The target is a DinB-like domain-containing protein from Bacillota.

Target sequence: MRRYKQRGIIMKENILFQLDMCWQLYLYHMNDLKEAEALWVFNSSGLQVYKQEEGWCIDWPETESYESGPPSIAWTLWHIIYWWSTALDYNFDKGTLKKEDIPWPGSVEKAKATINFLHDKWVSYLIDLSDADYLSKQYAKWPLSDRNFSDTALWLNGELMKNAAEIGYGRFLYRTCAK

Starting minibinder sequence: MTPLEQFRALAKRMLDADSGEGLTELADLEFEILDSPDYSPAEKKEAIDIMKEVLKSLGLAASFANGGRRRR

Predicted structure:
Amino acid sequence: MRRYKQRGIIMKENILFQLDMCWQLYLYHMNDLKEAEALWVFNSSGLQVYKQEEGWCIDWPETESYESGPPSIAWTLWHIIYWWSTALDYNFDKGTLKKEDIPWPGSVEKAKATINFLHDKWVSYLIDLSDADYLSKQYAKWPLSDRNFSDTALWLNGELMKNAAEIGYGRFLYRTCAK
Amino acid sequence: MTPLEQFRALAKRMLDADSGEGLTELADLEFEILDSPDYSPAEKKEAIDIMKEVLKSLGLAASFANGGRRRR
Repeated sequence: MRRYKQRGIIMKENILFQLDMCWQLYLYHMNDLKEAEALWVFNSSGLQVYKQEEGWCIDWPETESYESGPPSIAWTLWHIIYWWSTALDYNFDKGTLKKEDIPWPGSVEKAKATINFLHDKWVSYLIDLSDADYLSKQYAKWPLSDRNFSDTALWLNGELMKNAAEIGYGRFLYRTCAK
Repeated sequence: MTPLEQFRALAKRMLDADSGEGLTELADLEFEILDSPDYSPAEKKEAIDIMKEVLKSLGLAASFANGGRRRR
């Protein structure tokens, strides 16, 4: 006798619980984050966002190197905007967004607002999808095209947990090393 | 003020200040307008178009303005 129906019900509730855990960690580390703190890099070669004549530019890694040091917190925030926007677009919309279409919003304040909006929109889809949708590949086009939507949602919870931890660690580095 | 009047005013303040502050409230108002039988198709289209403008000012995809449901 198959157990898919029980697994589907448990999976949705667990996915939403884990997302909220990650979200609360994100909010905790974002509290009172300042512009200078967000733009700071430990090494000048770290992935960052920077202003040029025609607007904000965003580093994109060709290859990760530990010698470059960690990315800035602002780059990490942009990375959250990138993957949540891409996941929403590819899984629930036209699937036409490119990395180049997703700018740094220009400030921590705008990035916070942008990420809150993406979070709320993603959560609304997670709540509204049926158990059958979670076991289907229909809504699982990015980042994992060969797995059920439940696996995609778990992958993105992992991305949020990783990025939230990176923000917290970056704030530790700033407060102890940037002076 | 009606929800649509509040929505217009908030969106204008956000665009004028080049600010993301209020985006959650703006999205809640958009949902209320789009879900209500009290607004004409033209008024609902106006709300969507204004939301697209605000989203673009923040670097978000304009397609996200199409009134997705959110649960509380």

All structures here are computed rather than measured, as is every verdict on whether a change strengthens, weakens or maintains binding.

The first step puts lysine in place of Glu53 in the binder's third helix, and it is predicted to be harmless. Neither residue keeps up a contact with the target, which probably explains why the charge can be reversed. Elsewhere, binder Leu23 slips away from target Ala113 and binder Ala61 from target Leu97, at no evident cost. With nothing gained, the starting design remains the baseline.

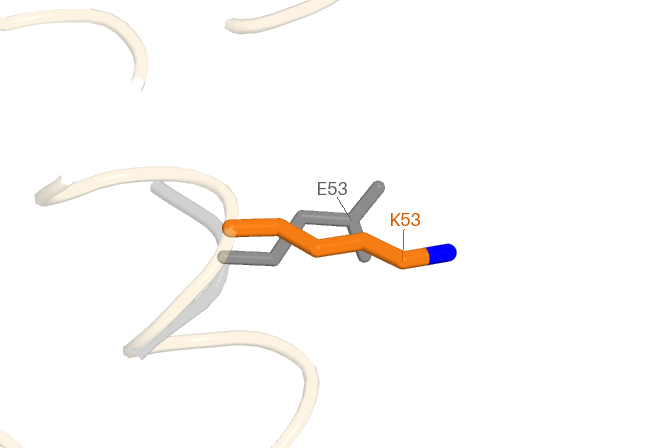
Lysine in place of binder Glu53, with no target residue near enough to draw; in the close-ups, the old side chain is gray, the new one orange and target residues blue. Here and below, any dashes link polar atoms that lie close in one sampled model; only those that persist from model to model count as bonds in the text.

With phenylalanine in place of Leu58, also in the third helix, predicted affinity is much lower. Both side chains rest against target Lys110, but the surrounding contacts change. Binder Ser57 gains a backbone hydrogen bond to Lys110, while binder Glu21 loses its backbone hydrogen bond to target Glu109 and Ala61 leaves Leu97. The larger, stiffer ring may shift how the binder sits. Leu58 stays.

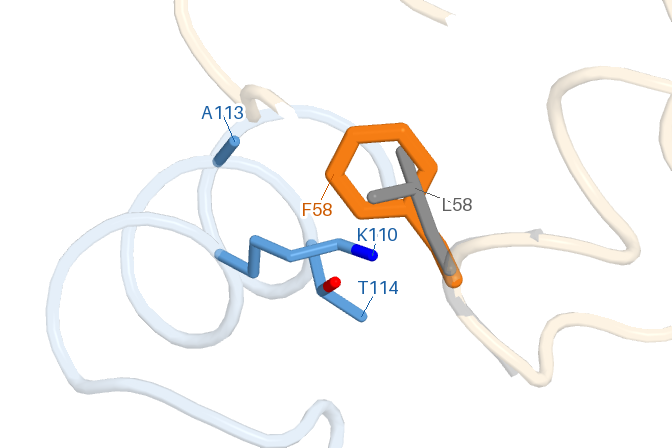
Phenylalanine in place of binder Leu58, beside target Lys110, Ala113 and Thr114.

Isoleucine in place of Leu55, on the same helix, is predicted to be very harmful. Leucine lies against the ring of target Phe117, whereas the variant cannot be placed reliably on the target. The two residues are equal in size and similarly hydrophobic, so shape is the likely issue: isoleucine branches closer to the backbone and is less comfortable in a helix. The baseline keeps leucine.

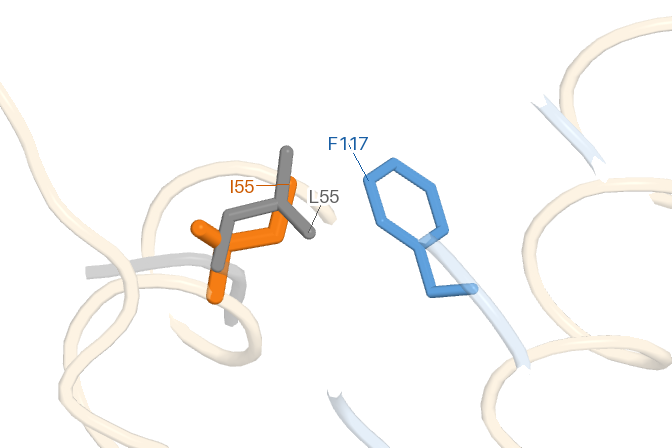
Isoleucine in place of binder Leu55, with target Phe117.

The next step tries alanine in place of Ser63, in the loop after the third helix, and predicted binding is weaker. Serine forms a hydrogen bond to target Asp93, which alanine only grazes. A hydroxyl is a good partner for a carboxylate, and its removal plausibly accounts for the decline. Serine is retained.

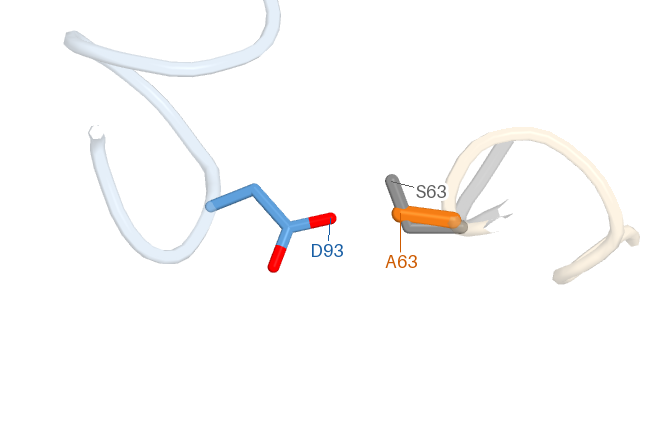
Alanine in place of binder Ser63, with target Asp93.

Phenylalanine in place of Arg69, in the binder's tail, scores level with the baseline. Arg69 has a backbone hydrogen bond to target Ser124, while the phenylalanine makes only glancing contact with target Tyr125. That such different residues fare alike suggests that little depends on this position. The substitution is not adopted.

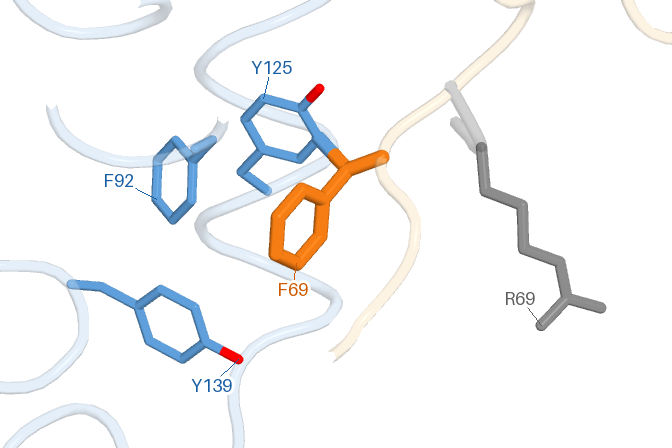
Phenylalanine in place of binder Arg69, with the old binder overlaid on the new pose and target Phe92, Tyr125 and Tyr139 drawn.

Glutamine in place of Met51, in the third helix, is expected to give a far weaker binder. Methionine is one of the nonpolar side chains gathered around target Phe117, and with glutamine no dependable binding mode emerges. Although similar in length, glutamine ends in an amide that needs hydrogen-bond partners, probably a poor match for these oily surroundings. Met51 remains.

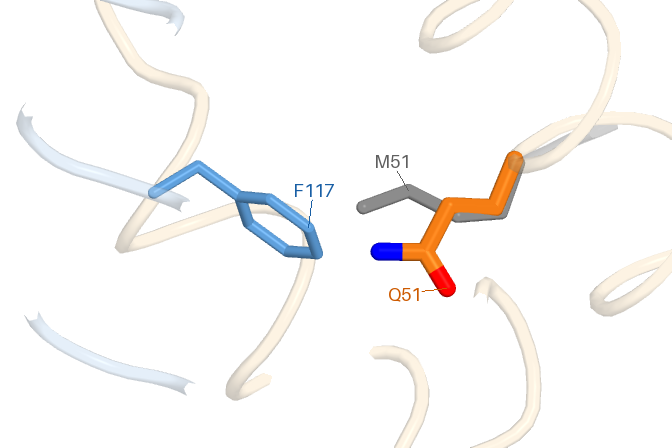
Glutamine in place of binder Met51, with target Phe117.

Methionine in place of Phe64, in the loop after the third helix, scores far below the baseline. Phenylalanine nestles among target Ser85, Leu88, Phe117, Leu118 and Lys121, and makes a backbone hydrogen bond to Lys121. Methionine reaches the same residues but lacks that bond. A flat, rigid ring probably fills this pocket and steadies the loop better than a flexible chain does, so touching the same neighbours need not mean fitting equally well. Phenylalanine is kept.

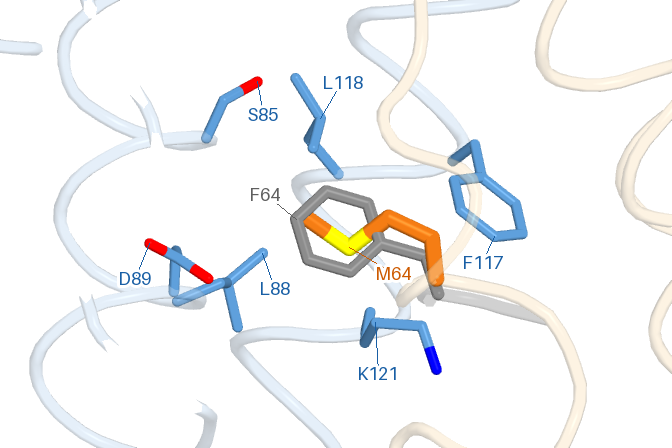
Methionine in place of binder Phe64, among target Ser85, Leu88, Asp89, Phe117, Leu118 and Lys121.

With isoleucine in place of Gly20, in the loop before the second helix, predicted binding is much weaker. Glycine makes a backbone hydrogen bond to target Glu109, and the variant's position on the target is uncertain. Glycine permits close approaches and backbone angles that other residues resist, and a bulky, branched side chain could interfere with either. The baseline is unchanged.

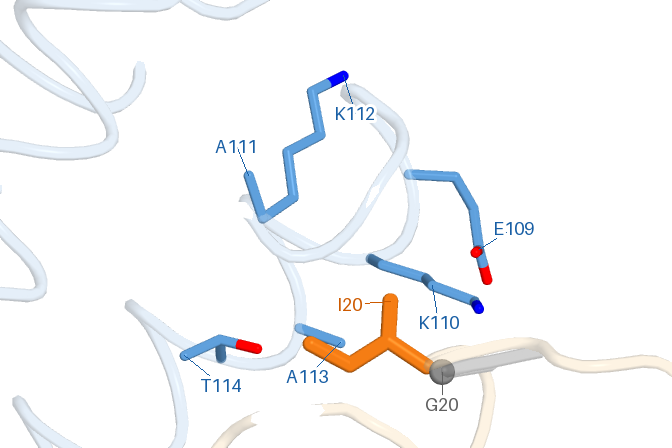
Isoleucine in place of binder Gly20, with the variant overlaid on the earlier design's pose beside target residues Glu109 through Thr114.

Alanine in place of Asp18, in the same loop, is predicted to be severely harmful. Aspartate forms a salt bridge with target Lys110, and the alanine variant has no trustworthy docked arrangement. A methyl group cannot pair with lysine's positive charge, so the result suggests that the bridge helps anchor this loop. Asp18 stays.

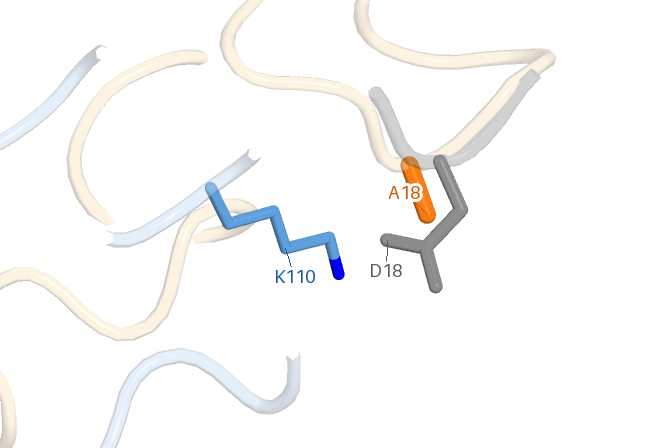
Alanine in place of binder Asp18, with the variant overlaid on the earlier design's pose and target Lys110 drawn.

The next step returns to the third helix with tyrosine in place of Leu55, and predicted affinity is far lower. Where leucine meets target Phe117, tyrosine leaves the modelled complex poorly defined. Since both a larger aromatic residue and leucine's own isomer fare badly, the space seems closely matched to leucine's shape. The substitution is discarded.

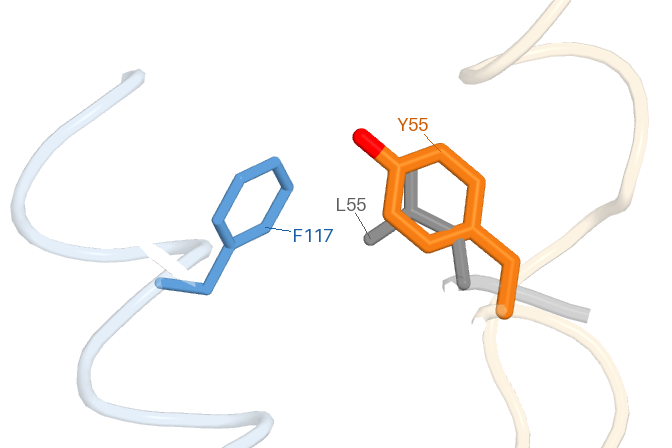
Tyrosine in place of binder Leu55, with target Phe117.

Tyrosine in place of Leu23, in the second helix, is expected to make a much weaker binder. Leucine sits against target Ala113 and Phe117, but no reliable placement is found for the variant. The ring may be too bulky for a spot so near the target's helix. Leucine is carried forward.

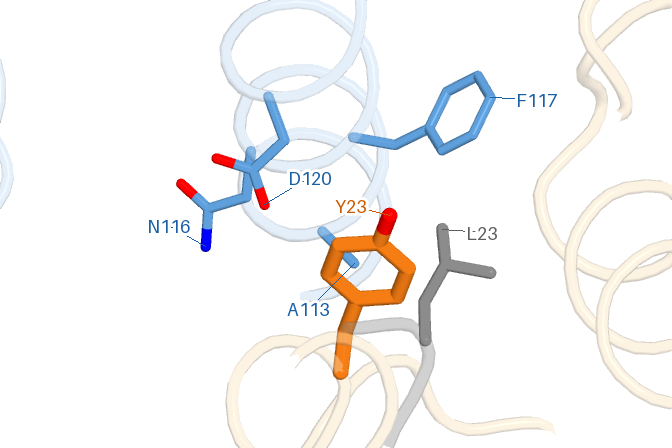
Tyrosine in place of binder Leu23, near target Ala113, Asn116, Phe117 and Asp120.

With histidine in place of Arg71, near the tip of the tail, predicted affinity is about the same. Arginine leans on target Ile127, whereas histidine finds no lasting partner, and binder Ala61 also drifts from target Leu97. The tail's contact therefore appears dispensable. The starting design is still the baseline.

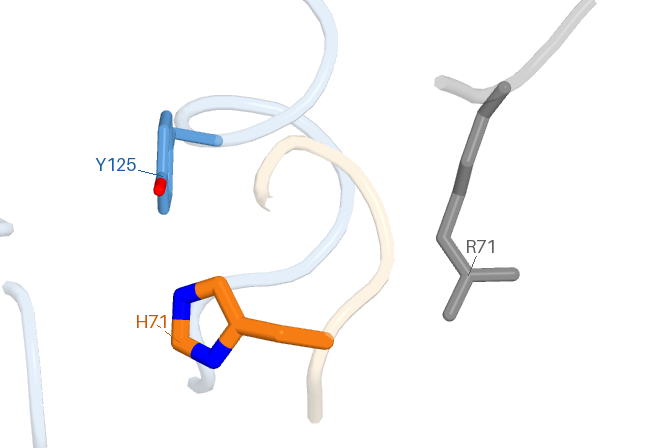
Histidine in place of binder Arg71, with the old binder overlaid on the new pose and target Tyr125 drawn.

Asparagine in place of Thr24, in the second helix, is predicted to be helpful. Threonine only brushes target Asn116 and Asp120, while asparagine forms a hydrogen bond to Asp120. Its amide reaches farther than threonine's hydroxyl and suits this polar patch beside Phe117, which likely outweighs the accompanying loss of contact between binder Leu23 and target Ala113. The Asn24 design becomes the baseline.

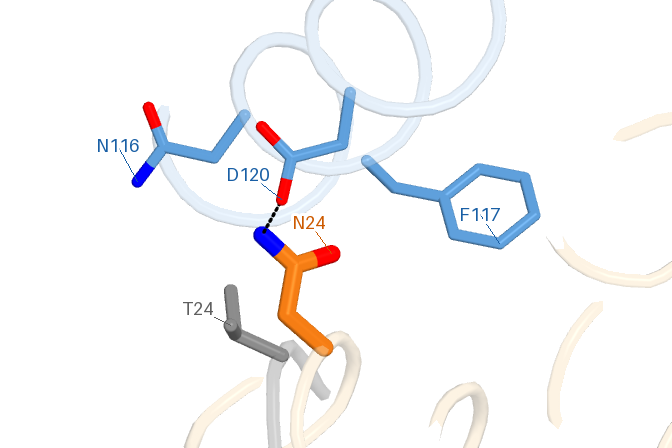
Asparagine in place of binder Thr24, with target Asn116, Phe117 and Asp120.

Proline in place of Ala61, in the loop after the third helix, scores above this baseline. Alanine now hardly reaches target Leu97, but the proline ring settles against it, and binder Phe64 adds a contact with target Asp89. Proline offers more nonpolar surface and restricts the backbone, so it may both cover Leu97 and hold the loop in a shape that suits Phe64. Pro61 joins Asn24 in the baseline.

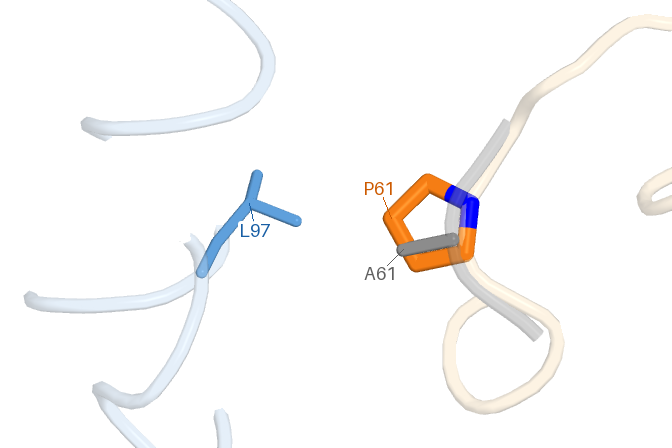
Proline in place of binder Ala61, with target Leu97.

With phenylalanine in place of Leu23, in the second helix, predicted binding is far weaker. The ring touches target Ala113 as well as Phe117, and binder Ser57 gains a backbone hydrogen bond to target Lys110. However, binder Asn24 loses a hydrogen bond to the backbone of target Asn116, and binder Phe64 loses both its contact with Asp89 and its backbone hydrogen bond to Lys121. Phenylalanine lacks tyrosine's hydroxyl and still fares badly, which points to ring bulk as their shared problem. Leu23 is retained.

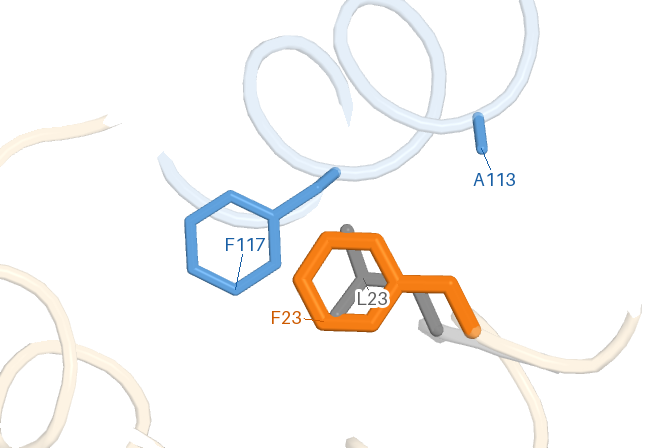
Phenylalanine in place of binder Leu23, with target Ala113 and Phe117.

The best design overall carries Asn24 and Pro61. Its interface is modelled with confidence, and its predicted affinity is much higher than that of the starting design.

Final sequence: MTPLEQFRALAKRMLDADSGEGLNELADLEFEILDSPDYSPAEKKEAIDIMKEVLKSLGLPASFANGGRRRR

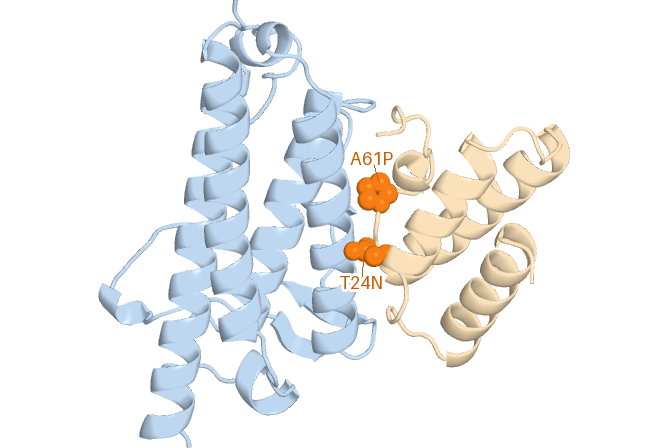
The whole final complex, with the target pale blue, the binder pale orange and the side chains that differ from the start as orange spheres.

For this target, the predictions favor a closely fitted nonpolar surface around its Phe117, supplied by binder Leu23, Ala27, Met51, Leu55 and Leu60, with Phe64 filling the adjoining pocket. They favor leucine at binder position 58 against target Lys110, and proline at 61 against target Leu97. Around this core, they favor matched polar partners: binder Asp18 for target Lys110, the Ser19–Gly20–Glu21 loop for Glu109, Asn24 for Asp120 and the nearby backbone, and Ser63 for Asp93.

They disfavor aromatic rings at binder positions 23, 55 and 58, isoleucine at 20 or 55, a polar amide at 51, a flexible replacement for the ring at 64, and removal of the polar groups at 18 or 63. Positions 53, 69 and 71 tolerate the substitutions tried but show no predicted gain from them.